Interviewer: The target is a DUF192 domain-containing protein from Bacteriovoracales: MRFLLSQTLPSLFPLITLSVMLTGCNSDSASHLDKLKIRKLVLPSGVEIKTYIAKSHQEQKKGLSGVLPQDFSDKEAMLFPMDRMRARQFWMPNTHFNLDIIYLNKDMYVLEIHRNLAHFPKDGPDHLIPRSKTVFSQHVLELKASSPYAQEIQPGMILKFKD

The starting nanobody is: QVQLQESGGGLVQPGGSLRLSCAASGSISSIEAMGWYRQPPGKQREWVATILKDGKLNYADSVKGRFAISRDNAKNTVYLQMNDLKPEDTAVYYCNANTESSVSWGQGTQVTVSS

The two are predicted to dock like this:
């Protein structure tokens, strides 16, 4: 159901934009991050992580798709706030770096982590796109798998924002 | 930008002590935190200790009570005093400095705890 909607939008338009080649894809590929609200996550070390909040359906559907490694640092994260606990699985279409997927309850308690989920730099057949484990969870937080700051986060912790 | 120079690594017997130093230069007024990370052989880099701009100290559980981080603001230098060293403390130790927007890393210094 989710996959059919993502693929069925009017195919009429992707070709004409050719914007893909015209305008310096690096700046365009990360521009959606500039529109997101930002909070600061405080790690056990006291180091602060710039955290993009992907709240709307459109923001969550986009996620980190199209973002290049140089445009998302080890000290950055993306939070996907959700309204309830449910079985959740994430996938990696059009991604350019591996992610740690951190599953949270409503109180930001770390339930489980899928580390080093492989990226997939293009859209392709659904069976080829990497997927996370399915975890009963509410919110999800994503960091680069290469980040030493991602390794500070462990199951059983409660994550806190600076406010 | 911030430049970091580490020193003080070496070979030490179990139960021994070492003091690592990390001298910072460049845009040091922007630093919000300085810390130590280590990479044991064949493992990912892991956090050890951090000193915040306001002086607050934080330690990983594995080193609490044995390691002490400190700062000399006049020298722009952060120290890691490592006591009661164990073979599992063997690693390359990296200093880092965090600004609001970026992080800088030192080159790393080898610590080997072996009889």
């Amino acid at each position: 159901m989710r996959f059919l909607l993502s693929q069925t939008l009017p195919s009429l338009f992707p070709l004409i934009t050719l914007s893909v080649m015209l305008t310096g894809c690096n700046s365009d590929s990360a521009s959606h991050l500039d529109k997101l609200k930002i909070r600061k996550l405080v790690l056990p070390s006291g180091v602060e992580i710039k955290t993009y909040i992907a709240k709307s359906h459109q923001e969550q559907k986009k996620g980190l798709s199209g973002v290049l490694p140089q445009d998302f640092s080890d000290k950055e994260a993306m939070l996907f706030p959700m309204d309830r606990m449910r079985a959740r699985q994430f996938w990696m279409p059009n991604t350019h770096f591996n992610l740690d997927i951190i599953y949270l309850n409503k109180d930001m308690y770390v339930l489980e982590i899928h580390r080093n989920l492989a990226h997939f730099p293009k859209d392709g057949p659904d069976h080829l796109i990497p997927r996370s484990k399915t975890v009963f969870s509410q919110h999800v937080l994503e960091l680069k798998a290469s980040s030493p700051y991602a390794q500070e986060i462990q199951p059983g912790m409660i994550l806190k924002f600076k406010d | 930008q911030v430049q970091l120079q580490e020193s003080g690594g070496g070979l030490v017997q179990p139960g021994g002590s070492l003091r690592l130093s990390c001298a910072a230069s460049g845009s040091i007024s922007s630093i919000e935190a300085m810390g130590w990370y280590r990479q044991p052989p064949g493992k990912q880099r892991e956090w050890v200790a951090t000193i915040l701009k306001d002086g607050k100290l934080n330690y990983a559980d594995s080193v609490k009570g044995r390691f002490a981080i400190s700062r000399d603001n006049a020298k722009n230098t952060v120290y890691l005093q490592m006591n009661d060293l164990k073979p599992e403390d063997t690693a390359v130790y990296y200093c880092n400095a965090n600004t609001e927007s970026s992080v800088s890393w030192g080159q790393g210094t080898q610590v080997t705890v072996s009889s």

Designer: Every structure and outcome here is computed, not measured in an experiment.

Interviewer: Numbering sequentially along each chain, take binder Ala33 to Ser in CDR1. The alanine has no steady target contact. Is predicted binding tighter or weaker?

Designer: Tighter, it seems, so Ser33 is carried forward. It only grazes target Val47, which hardly explains the gain.

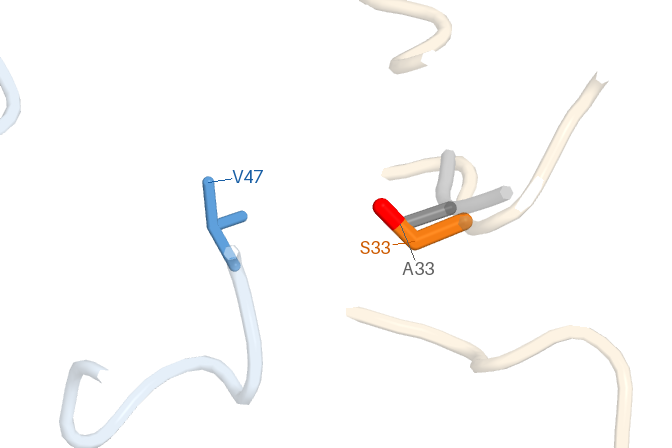
Ala33 to Ser beside target Val47, with the old side chain gray, the new one orange and target residues blue. Here and below, any dashes link polar atoms that lie close in one sampled model; the text follows the consensus of the predictions, so the two can differ.

Interviewer: In CDR2, Thr50 rests against target Ser45. Does Thr50 to Ser help, hurt or do neither?

Designer: It hurts the prediction badly, and no reliable pose emerges. Serine keeps the hydroxyl but lacks the methyl group, which may supply necessary packing. Thr50 stays.

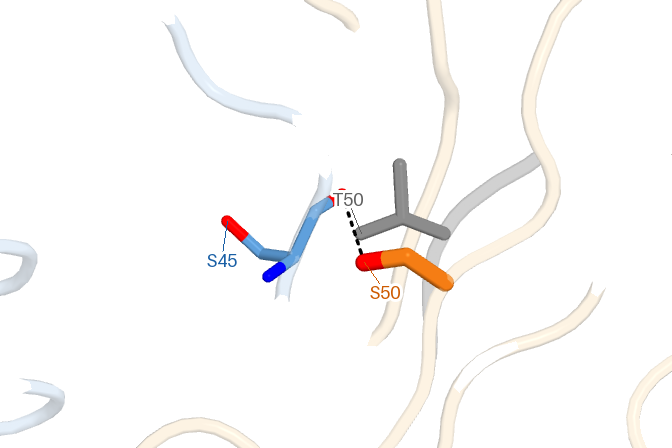
Thr50 to Ser, with target Ser45.

Interviewer: Binder Leu52 lies against target Gly46. Is Leu52 to Gly favourable?

Designer: No, it is predicted to be very unfavourable, and the binder cannot be placed with confidence. Removing the side chain probably uncovers the target backbone there and loosens CDR2.

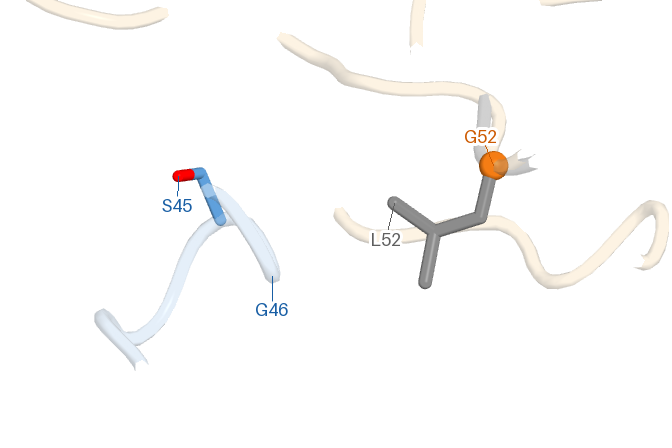
Leu52 to Gly, overlaid on the earlier pose, with target Ser45 and Gly46.

Interviewer: One design combines Ser33 to Asn with Val103 to Pro in CDR3. The serine grazes target Val47, and the valine packs against target Lys75. Beneficial, detrimental or neutral?

Designer: Strongly detrimental in the model, with no dependable pose. Proline may distort CDR3, or asparagine may crowd position 33, but the effects cannot be separated. Neither is kept.

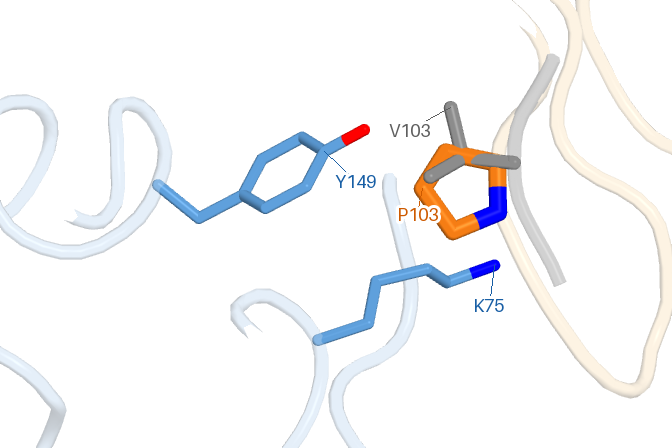
Val103 to Pro, overlaid on the earlier pose, with target Lys75 and Tyr149.

Interviewer: Binder Asn58 sits against target Ser45 and hydrogen-bonds to its backbone. Any benefit from Asn58 to Asp?

Designer: None. It's a large predicted liability, leaving the pose uncertain. Aspartate has a similar shape, but it is charged and cannot donate a hydrogen bond, which the target backbone may require.

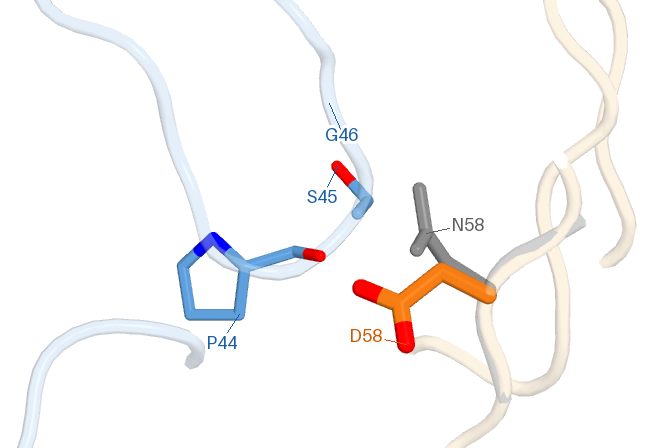
Asn58 to Asp, overlaid on the earlier pose, with target Pro44, Ser45 and Gly46.

Interviewer: Ser101 in CDR3 makes no consistent target contact. After Ser101 to Asp, does the binder hold more or less tightly?

Designer: More tightly, by the prediction, so Asp101 joins Ser33 in the best design so far. It brushes target Lys40, while binder Gln44 gains packing against target Gln151. Attraction to the lysine is plausible, but so faint a contact leaves the cause open.

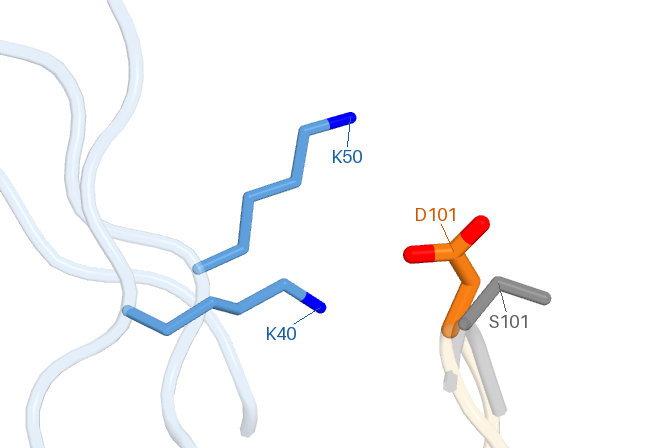
Ser101 to Asp, with target Lys40 and Lys50.

Interviewer: Binder Asn98 packs against target Val47 and hydrogen-bonds to target Lys75 and Tyr149. How do you rate Asn98 to Leu?

Designer: It hurts predicted binding severely, and no convincing complex forms. Leucine is about the same size but its side chain makes no hydrogen bonds, so the amide's polar links probably matter.

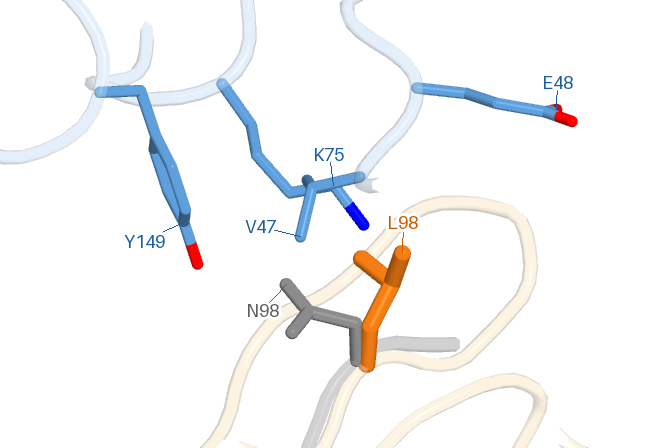
Asn98 to Leu, overlaid on the earlier pose, with target Val47, Glu48, Lys75 and Tyr149.

Interviewer: Binder Asn58 bonds to the backbone of target Ser45, and binder Thr99 bonds through its own backbone to target Lys75. Is Asn58 to Thr with Thr99 to Val a favourable change?

Designer: It is computed to be neutral, and neither is adopted. Thr58 preserves the packing and hydrogen bond, consistent with a need for a neutral donor. Val99 only skims Lys75, but the backbone of binder Glu100 picks up a bond to that lysine and binder Asp101 meets target Lys50, perhaps compensating.

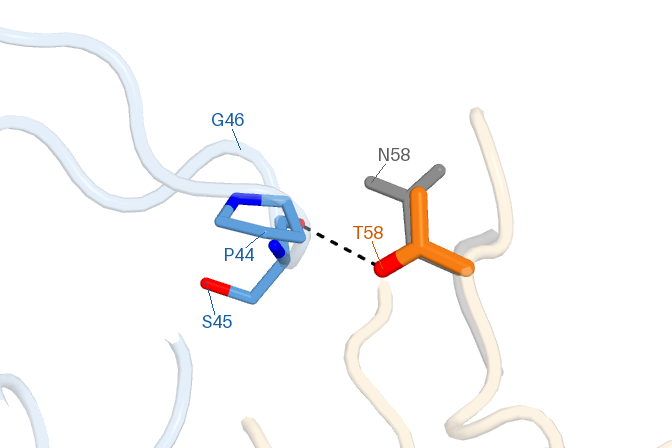
Asn58 to Thr, with target Pro44, Ser45 and Gly46.

Interviewer: Choose a label for Asn98 to Pro with Val103 to Pro. The asparagine contacts target Val47, Lys75 and Tyr149, and the valine leans on Lys75.

Designer: Detrimental, by a wide predicted margin, and without a trustworthy pose. The Asn98 amide is gone, and two prolines may bend CDR3 out of shape. Either mutation could be responsible.

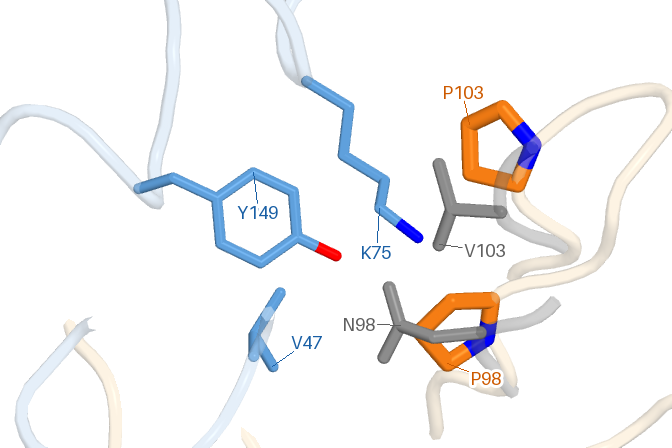
Asn98 to Pro and Val103 to Pro, overlaid on the earlier pose, with target Val47, Lys75 and Tyr149.

Interviewer: In the best design so far, the backbone of Glu100 hydrogen-bonds to target Lys40. Any benefit from Glu100 to Asp?

Designer: No predicted benefit and no harm, so Glu100 stays. Asp100 forms a salt bridge with Lys40 but also sits near target Glu48, while binder Glu32 is no longer close to that acid. The attractions and repulsions may roughly balance.

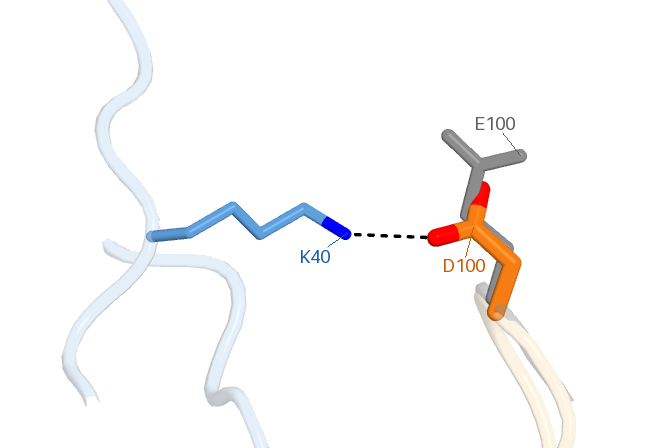
Glu100 to Asp, with target Lys40.

Interviewer: Binder Ser102 bonds through its backbone to target Lys75, where Val103 also packs. After Ser102 to Asp with Val103 to Gly, is binding expected to be stronger or weaker?

Designer: Stronger, the model suggests, and both are carried forward. Asp102 keeps the backbone bond, and Gly103 lightly touches target Lys75 and Tyr149. Binder Asn98 and Trp105 now pack against Tyr149, although binder Tyr37 loses its packing with target Pro148, and binder Gln44 its hydrogen bond to target Gln151. Glycine may let its neighbours close around the tyrosine, and aspartate may suit the lysine, but neither earns the credit alone.

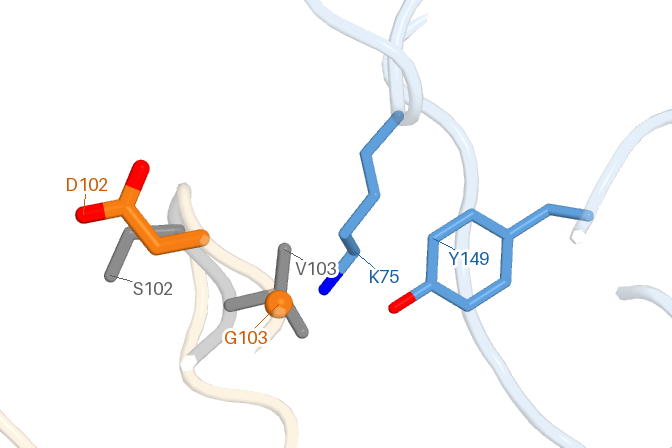
Ser102 to Asp and Val103 to Gly, with target Lys75 and Tyr149.

Interviewer: Binder Asn96 hydrogen-bonds to target Tyr149. Does Asn96 to Met help or hurt?

Designer: It hurts greatly in the prediction. Methionine makes only glancing contact with target Val47 and Tyr149, and binder Asn98 stops packing against the tyrosine. A longer, nonpolar side chain seems a poor substitute for that hydrogen bond.

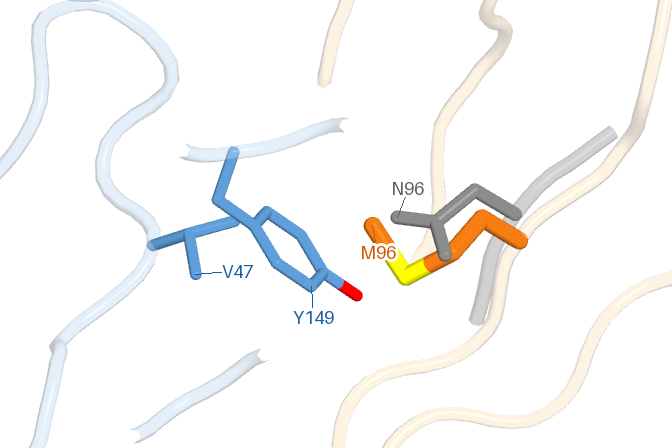
Asn96 to Met, with target Val47 and Tyr149.

Interviewer: Binder Gly103 just brushes target Lys75 and Tyr149. Would Gly103 to Leu be favourable?

Designer: No, highly unfavourable as modelled, so Gly103 stays. Leucine packs against Tyr149, but binder Asn98 and Trp105 lose their packing there, as does binder Arg45 with target Pro148. Its bulk probably wedges the surfaces apart.

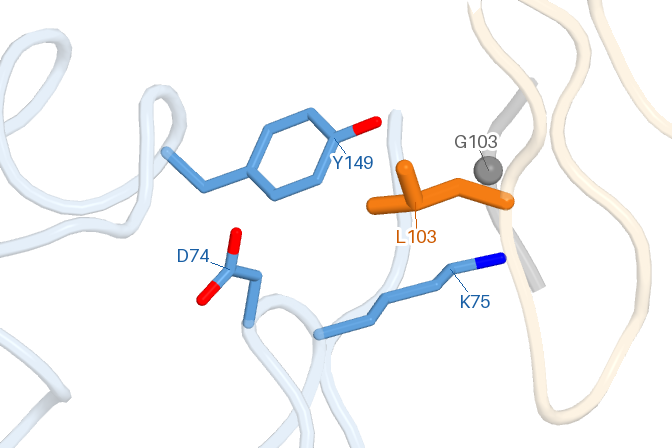
Gly103 to Leu, with target Asp74, Lys75 and Tyr149.

Interviewer: Binder Ser33 has only its light touch on target Val47. Which label fits Ser33 to Tyr?

Designer: Detrimental, with a large predicted loss. Tyrosine lies across target Gly46, Val47 and Glu48 and hydrogen-bonds to Glu48, and binder Thr50 gains a bond to the backbone of target Ser45. Yet binder Leu52 loses its packing against Gly46, and Asn98 against Val47. The ring apparently displaces contacts worth more than those it adds.

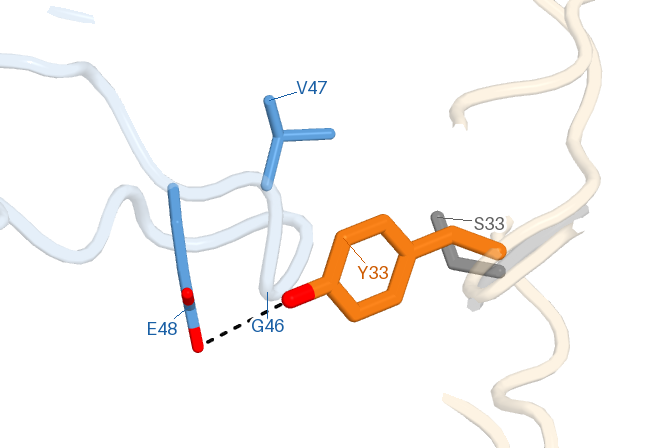
Ser33 to Tyr, with target Gly46, Val47 and Glu48.

Interviewer: Any benefit from Leu52 to Arg, where the leucine covers target Gly46?

Designer: None. It's a major liability in the model. Arginine scarcely reaches Gly46, and binder Asn58 loses its bond to the backbone of target Ser45, though Thr50 gains one. Together with the glycine result, this suggests the position needs hydrophobic packing that a long, charged side chain cannot supply.

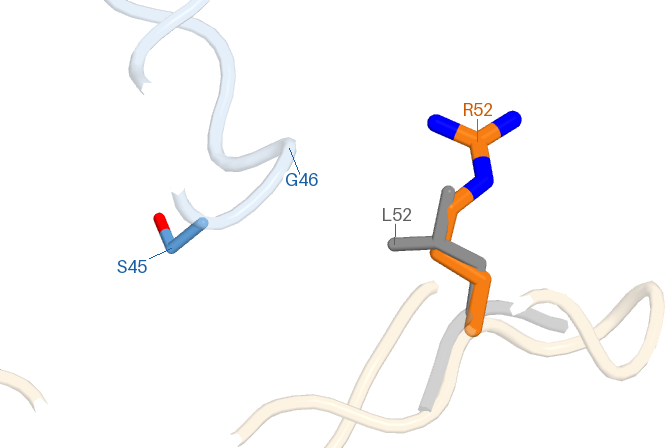
Leu52 to Arg, with target Ser45 and Gly46.

Interviewer: Binder Asp101 now grazes target Ser73 and Lys75. After Asp101 to Asn, is binding tighter or weaker?

Designer: Apparently neither; predicted binding looks unchanged, and Asp101 stays. Asparagine still skims Lys75, so the negative charge seems dispensable here, at least with Asp102 next door.

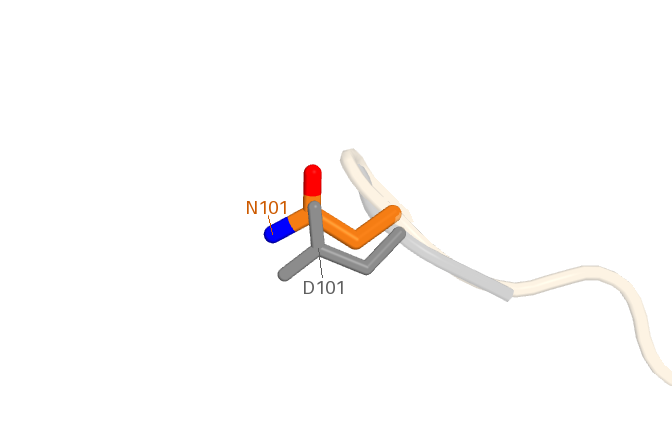
Asp101 to Asn, with no target residue near enough to draw.

Interviewer: Which design is best overall?

Designer: The one carrying Ala33 to Ser, Ser101 to Asp, Ser102 to Asp and Val103 to Gly. It is predicted to bind far better than the start, with a confidently modelled interface.

Its sequence is: QVQLQESGGGLVQPGGSLRLSCAASGSISSIESMGWYRQPPGKQREWVATILKDGKLNYADSVKGRFAISRDNAKNTVYLQMNDLKPEDTAVYYCNANTEDDGSWGQGTQVTVSS

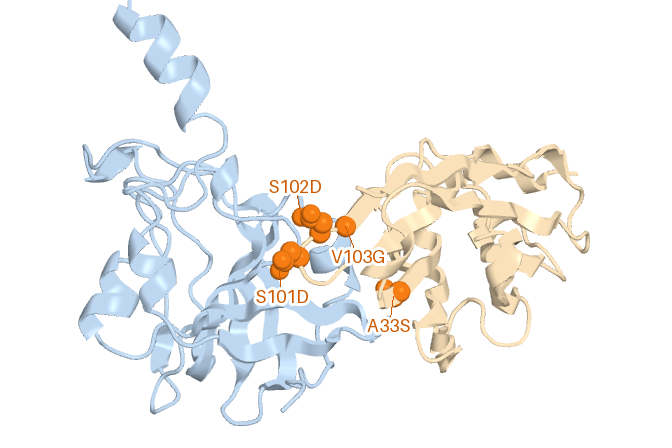
The final complex, with the target pale blue, the binder pale orange and side chains that differ from the start as orange spheres.

Interviewer: What does this target want from a binder?

Designer: The predictions favour small polar amides at binder positions 96 and 98, both bonding to target Tyr149, with Asn98 also reaching Lys75. Against target Ser45 and Gly46, they favour threonine at 50, hydrophobic leucine at 52 and a neutral hydrogen-bond donor at 58. Either acid at 100 can pair with target Lys40, while the CDR3 backbone holds Lys75.

Framework residues Tyr37, Gln44, Arg45, Trp47 and Trp105 cover the target helix from Pro148 to Glu152, although no mutation tests them.

The predictions also favour a small serine at 33, aspartate or asparagine at 101, and aspartate at 102 paired with glycine at 103. They argue against bulk at 33 or 103, charged replacements like Arg52 or Asp58, trimming 50 or 52, and nonpolar replacements at 96 or 98. Prolines in CDR3 look risky, though they appear only in paired mutations.